The starting design is an 82-residue minibinder that lays its fifth strand against strands of the target, a DUF2541 family protein from Vibrio. Every structure and binding outcome here is a computer prediction, not a measurement.

Target sequence: MDCLRKLSFILVLIAAPSLRAADYVAELQLNVVNVFSGDVIIGLRESKLIKKDKHTRVLLVSESSVANNIADLHYTIIEQSNSEPLNSNQLQLPSMSTYVGSEAGVEVEGLVSYRVVVRAAR

Starting binder: SIEEEIKEAAKEAIKEFSGIEVDSVEVVQESDDTYKPTFEKDGYKAWEKIKVDEDGNIVVELLKFFDQNGNKLFKVYNFKLN

Predicted starting complex, target first:
Amino acid sequence: MDCLRKLSFILVLIAAPSLRAADYVAELQLNVVNVFSGDVIIGLRESKLIKKDKHTRVLLVSESSVANNIADLHYTIIEQSNSEPLNSNQLQLPSMSTYVGSEAGVEVEGLVSYRVVVRAAR
Amino acid sequence: SIEEEIKEAAKEAIKEFSGIEVDSVEVVQESDDTYKPTFEKDGYKAWEKIKVDEDGNIVVELLKFFDQNGNKLFKVYNFKLN
């Protein structure tokens, strides 16, 4: 009799809706010298392919969070060879916290800059 | 005091983005809610603009950091400490 397993499965589903994380996106204007320049929209916990050409690809990795209307932003740029993917270079961008909805930014001379606004996704 | 809170916030901002542990900063109040900390150590210089909102939250509106030759090394704006 599988009624107990079905009931447990249903009970987990009923309890789960209140545990979903709020959906947020970060709207970035990003410049990494000699690697990437452009606008990117990325989720808080997302790895996104932001550039690919014949020889290389560039990923943006977000390990960010939002709590109490404050975004804690952590970004890593990964540049990989298309032919040798294990041959990669990583750059962790300067981390920061800002209010949701507020424009903030960081500029490191000769290396990287980003301007960001975190907004709730629709 | 608010001035001591601003000094601690300014030191934390410099440490966060430069890695430099700061013993002291000079603070000038520019308006009712706006402060300008300045810092100098081993030739490095920084200045900031810090605003205190109505709820007492401290926002660093600007941090500029310079090397011993006066070249800007980095700038950060509108970030929240804590």

Binder Leu73, Lys75, Tyr77 and Lys80 pair backbone to backbone with target Glu109, Glu107, Gly105 and Ser97, respectively. Between them, binder Phe74, Val76 and Asn78 rest on target Val108, Val106 and Ala104.

## Variant 1

Problem: What would you expect from p.Phe17Gln + p.Tyr77Glu + p.Lys80Gln?

Solution: Expect much weaker binding, so the starting design stays. In it, helix residue Phe17 grazes target Ser95 and Met96, Tyr77 lies on target Glu103, Ala104 and Gly105, and Lys80 reaches target Ile70 and Tyr99. The variant cannot be placed reliably. A carboxylate near target Glu103 may be repelled, but no mutation is isolated.

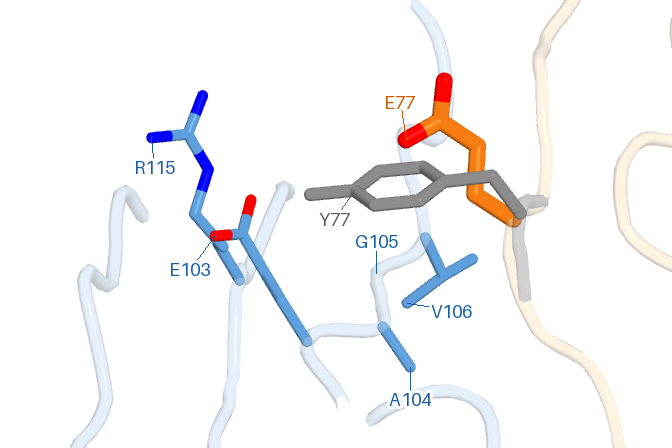
The p.Tyr77Glu mutation, overlaid on the earlier pose, with the old side chain gray, the new one orange, and target Glu103 to Val106 and Arg115 blue. In every panel, a dashed line is a polar contact in that particular model; some don't hold up in repeat predictions, and the text doesn't count them.

## Variant 2

Problem: True or false: p.Phe17Ile + p.Lys75Glu would outperform the running best.

Solution: False; it is predicted to fall far behind. Binder Lys75 forms a salt bridge with target Glu107, and glutamate would bring like charges together. That is a plausible cause, although no dependable pose emerges and the helix mutation may contribute.

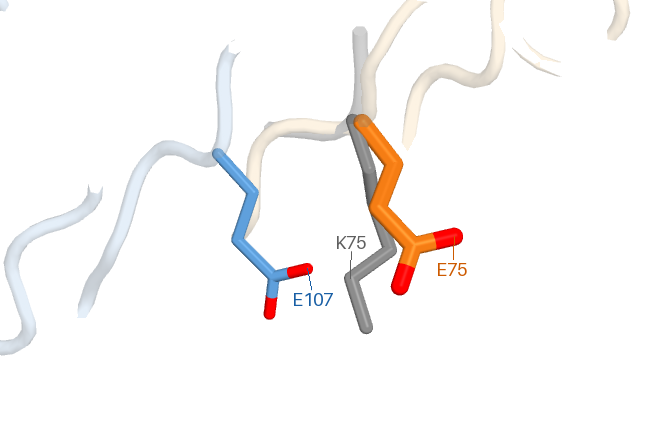
The p.Lys75Glu mutation, overlaid on the earlier pose beside target Glu107.

## Variant 3

Problem: Should p.Asp55Asn + p.Tyr77His go into affinity maturation?

Solution: Yes; it boosts predicted binding and becomes the running best. Binder loop position 55 makes no lasting contact before or after. His77 keeps tyrosine's hydrogen bonds to target Gly105 and Arg115, and shifts its packing toward that arginine. Binder Phe17, Phe79 and Lys80 gain contacts with target Pro94, Ser97 and Thr98, respectively. The smaller ring may let the strand settle, though neither mutation is tested alone.

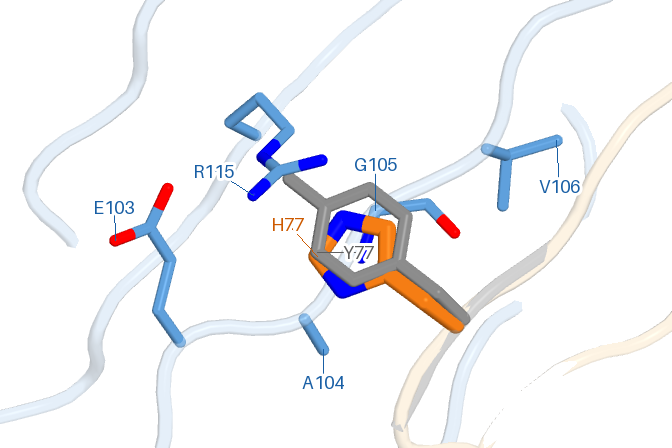
The p.Tyr77His mutation beside target Glu103 to Val106 and Arg115.

## Variant 4

Problem: Can you tell me whether p.Phe74Ile + p.Lys75Asp + p.His77Asp makes a weaker binder?

Solution: Yes, far weaker by prediction. It removes the ring on target Val108, the positive partner of target Glu107 and the histidine against target Arg115. Two new carboxylates probably suit this largely acidic stretch poorly, but without a trustworthy pose that remains an inference.

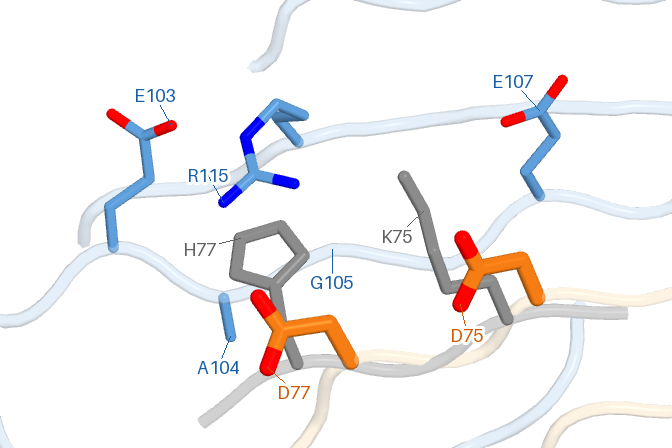
The p.Lys75Asp + p.His77Asp mutations with target Glu103, Glu107 and Arg115.

## Variant 5

Problem: Should p.Lys72Glu + p.Asn78Ile bind worse than the running best?

Solution: Yes, it is computed to be much worse, and its placement is uncertain. In the running best, loop residue Lys72 pairs with target Glu107, while Asn78 hydrogen-bonds to target Thr98 and the backbone of target Glu103. Glutamate reverses a charge, and isoleucine's side chain cannot hydrogen-bond. Either could account for the loss.

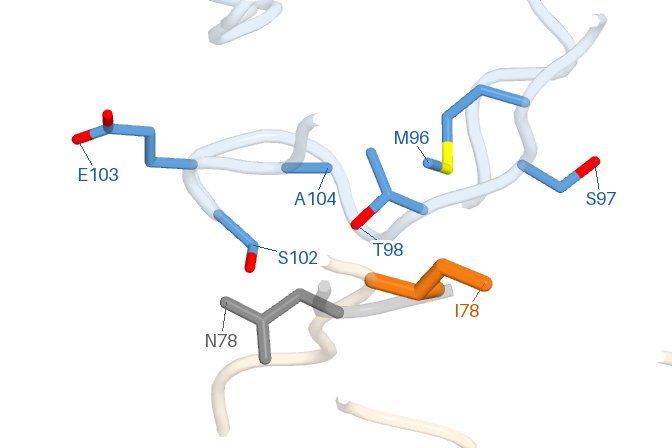
The p.Asn78Ile mutation, overlaid on the earlier pose near target Thr98, Glu103 and Ala104.

## Variant 6

Problem: Hypothetically, would p.Lys80Val make binding worse or better?

Solution: Better, in the prediction, and this becomes the running best. Val80 keeps the backbone bond to target Ser97 and the packing on target Thr98 and Tyr99, but misses target Ile70. Binder Asp53 now touches and hydrogen-bonds to target Tyr99, which binder Val59 leaves, and binder His77 switches its side-chain bond from target Arg115 to Glu103. Short, branched valine favors strands and may leave room for its neighbors.

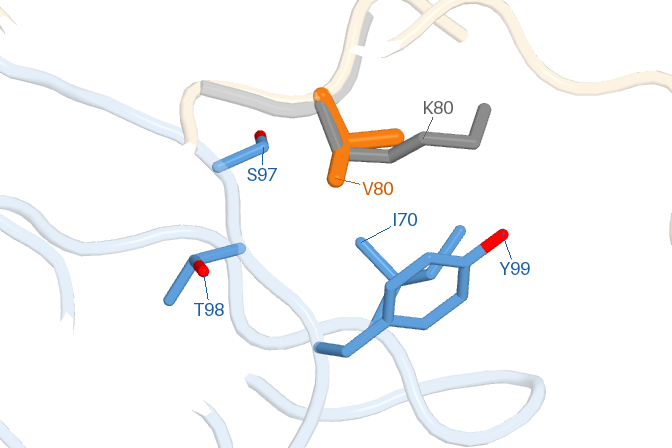
The p.Lys80Val mutation among target Ile70, Ser97, Thr98 and Tyr99.

## Variant 7

Problem: What would you expect with p.Gln68Pro + p.Lys72Leu?

Solution: Expect roughly unchanged binding, so neither is kept. Binder loop position 68 has no persistent contact either way. Leu72 gives up the salt bridge to target Glu107 and only brushes target Glu109, suggesting that this bridge is dispensable.

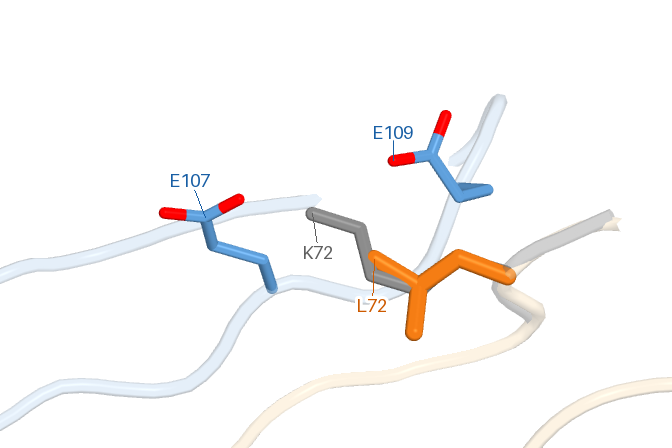
The p.Lys72Leu mutation near target Glu107 and Glu109.

## Variant 8

Problem: True or false: p.Lys72Arg + p.His77Glu + p.Val80Tyr would beat the running best.

Solution: False; modelled binding is far weaker. Yet Arg72 forms salt bridges with target Glu107 and Glu109, and Glu77 forms one with target Arg115. Against that, histidine's bond to target Glu103 disappears, and as bulky Tyr80 reaches target Ile70, binder Asp53 stops packing against target Tyr99. Extra charge pairs apparently cannot offset the other changes.

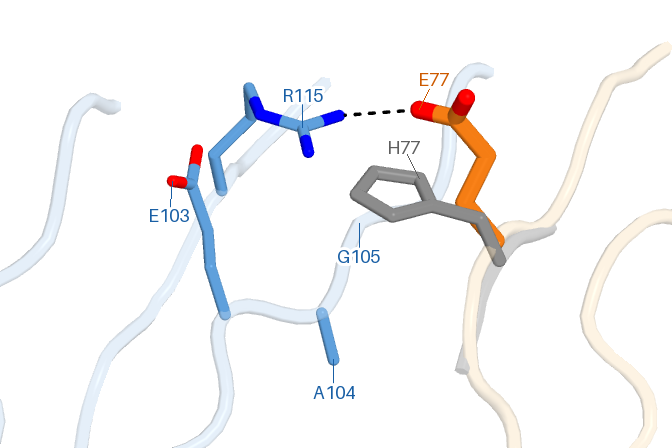
The p.His77Glu mutation with target Glu103, Ala104, Gly105 and Arg115.

## Variant 9

Problem: Does p.Asn57His belong in affinity maturation?

Solution: It is optional; predicted binding seems unaffected, and the running best stands. On the binder's fourth strand, histidine preserves asparagine's hydrogen bond to target Tyr99 and adds packing there and on target Ile70. Binder His77 loses its bond to target Glu103, perhaps offsetting the gain.

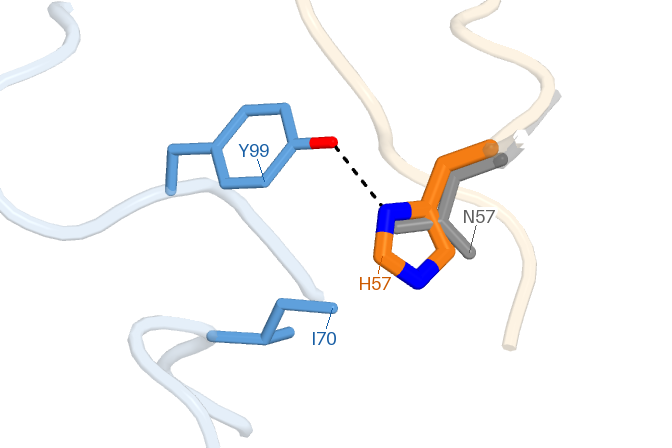
The p.Asn57His mutation beside target Ile70 and Tyr99.

## Variant 10

Problem: Would you say p.Phe79Gln weakens this binder?

Solution: It is not weaker, just equivalent as computed, and is left aside. Glutamine lies against target Met96 as phenylalanine does and adds a hydrogen bond to the backbone of target Ser97, while binder His77 loses its bond to target Glu103. An aromatic ring seems unnecessary here.

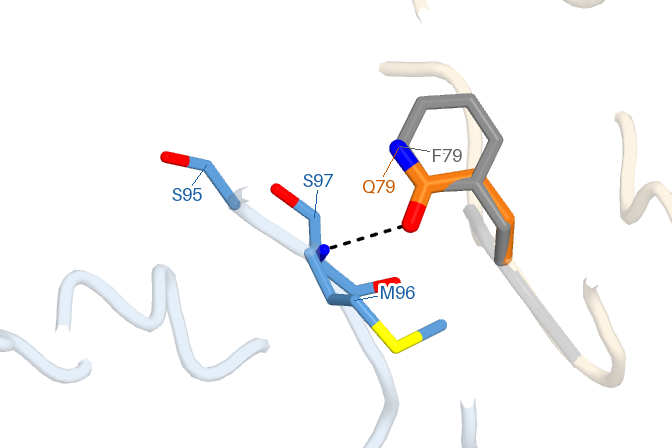
The p.Phe79Gln mutation alongside target Ser95, Met96 and Ser97.

## Variant 11

Problem: Should p.Asp53Ser + p.Phe79Tyr bind less well than the running best?

Solution: No, it is predicted to bind about the same, and neither is retained. On the binder's third strand, Ser53 merely skims target Tyr99, losing aspartate's hydrogen bond. Tyr79 keeps contact with target Met96 and extends to Ser97. The effects may cancel, or both may be small.

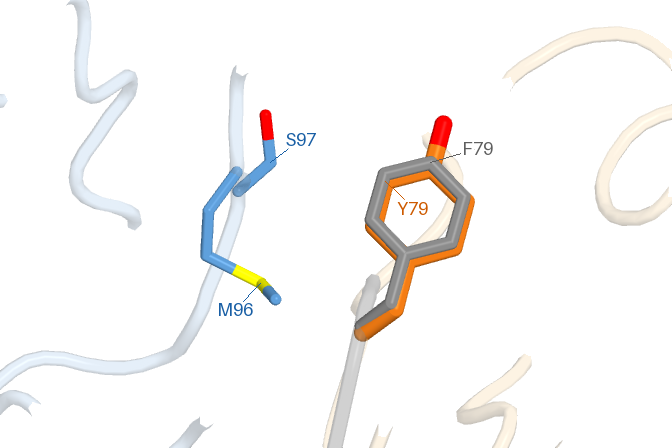
The p.Phe79Tyr mutation against target Met96 and Ser97.

## Variant 12

Problem: Would p.Phe74Leu leave binding worse or better?

Solution: Neither, by prediction, so the running best holds. Binder Phe74 rests on target Val108, whereas the smaller leucine only grazes target Val106 to Val108. Close packing here appears to matter little.

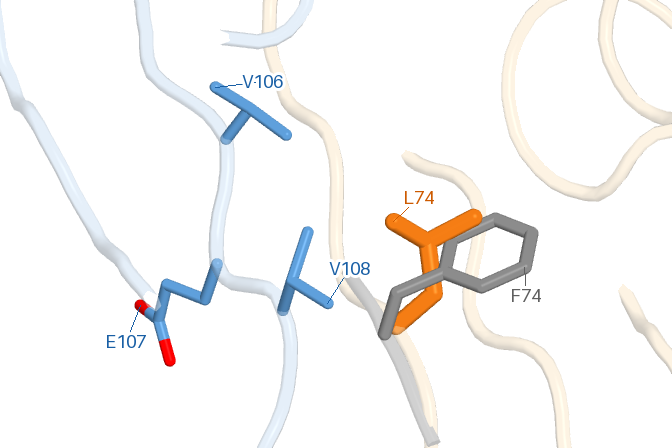
The p.Phe74Leu mutation opposite target Val106, Glu107 and Val108.

## Variant 13

Problem: What would you expect if p.Lys75Leu were applied?

Solution: Expect much the same binding; lysine stays. In the running best, binder Lys75 holds target Glu107 only through the backbone, and leucine does likewise. A positive charge thus seems optional at this stage, even though both variants with an acid here fare badly.

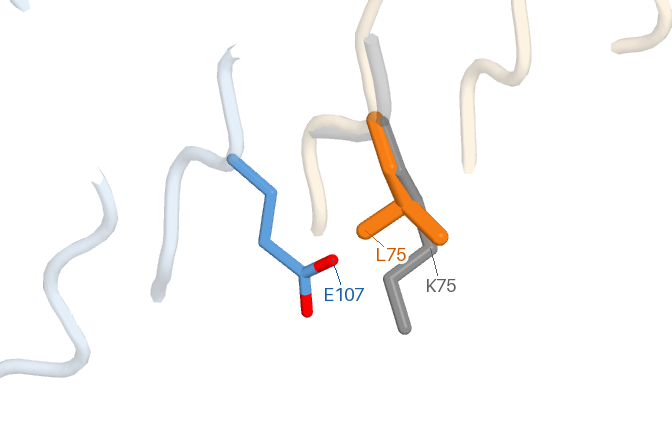
The p.Lys75Leu mutation next to target Glu107.

## Variant 14

Problem: True or false: p.Asn57Leu + p.Lys75Arg + p.Val80His would outdo the running best.

Solution: False; it is expected to bind far worse. Leu57 touches target Tyr99 but cannot supply asparagine's hydrogen bond. Arg75 brings its positive charge close to target Arg115. His80 retains the backbone pairing but loses valine's contact with target Thr98. Any of these could contribute.

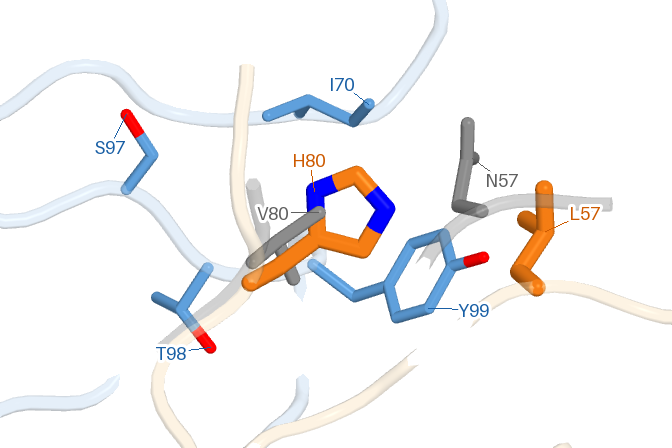
The p.Asn57Leu + p.Val80His mutations around target Ile70 and Ser97 to Tyr99.

## Variant 15

Problem: Should p.Asn55Glu + p.Val80Lys be taken into affinity maturation?

Solution: No; it sharply undermines predicted binding. Binder Asn55 by now hydrogen-bonds to target Tyr99, and glutamate loses that contact. Lys80 regains target Ile70, but binder Asp53 no longer lies against target Tyr99. This fits the earlier preference for valine, although the loop mutation may share the blame.

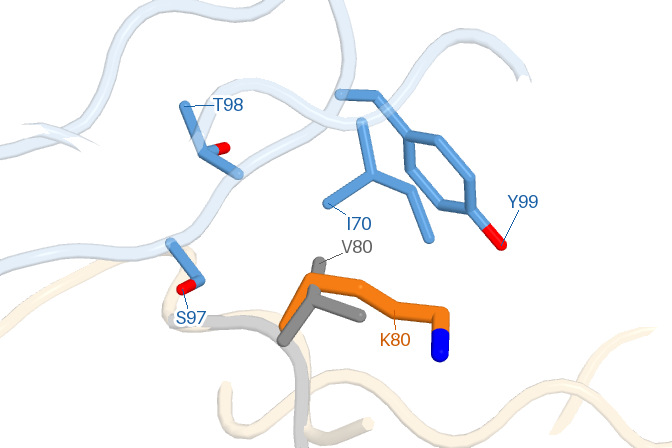
The p.Val80Lys mutation among target Ile70, Ser97, Thr98 and Tyr99.

## Variant 16

Problem: Can you tell me whether p.Asn57His + p.Phe74Leu + p.Phe79His weakens binding?

Solution: Predicted binding is in fact stronger, making this the running best. His57 trades a hydrogen bond to target Tyr99 for packing on target Ile70, and Leu74 loosens the contact with target Val108. His79 stays on target Met96 and adds packing and a hydrogen bond to target Ser97. The first two mutations are neutral alone, but His79 is never tested separately, so the credit belongs to the combination. Since Gln79 makes the same bond without benefit, the contacts do not fully explain the gain.

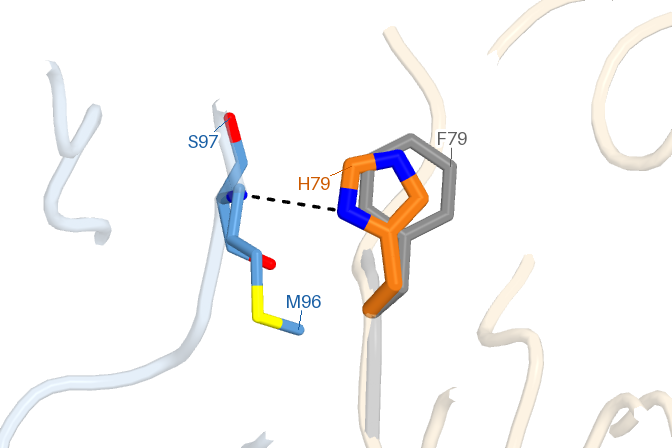
The p.Phe79His mutation beside target Met96 and Ser97.

## What the target wants

The overall best is variant 16, carrying p.Asp55Asn + p.Asn57His + p.Phe74Leu + p.Tyr77His + p.Phe79His + p.Lys80Val. It is predicted to bind far better than the start, with a confidently modelled interface.

Final binder: SIEEEIKEAAKEAIKEFSGIEVDSVEVVQESDDTYKPTFEKDGYKAWEKIKVDENGHIVVELLKFFDQNGNKLLKVHNHVLN

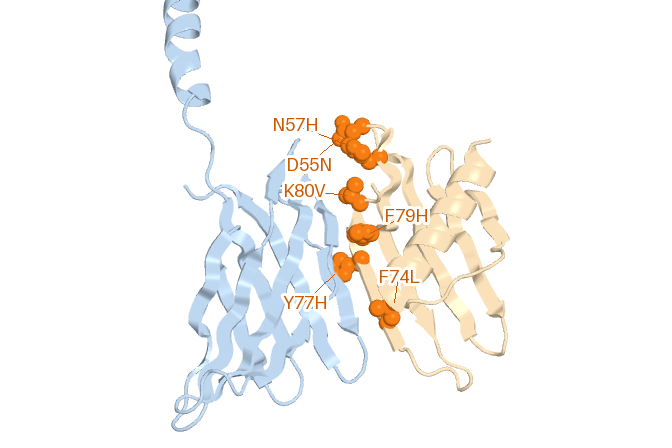
The final complex, with the target pale blue, the binder pale orange and side chains that differ from the start as orange spheres.

The predictions favor a strand whose backbone pairs with the target at binder positions 73, 75, 77 and 80. The clearest side-chain preference is compact valine at 80, against target Thr98 and Tyr99. The best design also has histidine at 77 over target Ala104 and Gly105, at 79 against target Met96 and Ser97, and at 57 on target Ile70. Hydrophobic binder Phe17 and Val76 cover target Val106, polar Asn78 bonds to target Thr98 and Glu103, and binder Asp53 and Asn55 bond to target Tyr99, though none of these is tested alone. Binder positions 72, 74 and 75 tolerate leucine.

The predictions argue against acids at binder positions 72, 75 and 77, which face the target's glutamates, and against long or bulky residues at 80. Most of those warnings come from combined mutations, so they are tendencies. Overall, a well-seated strand with compact packing appears to count for more than added salt bridges.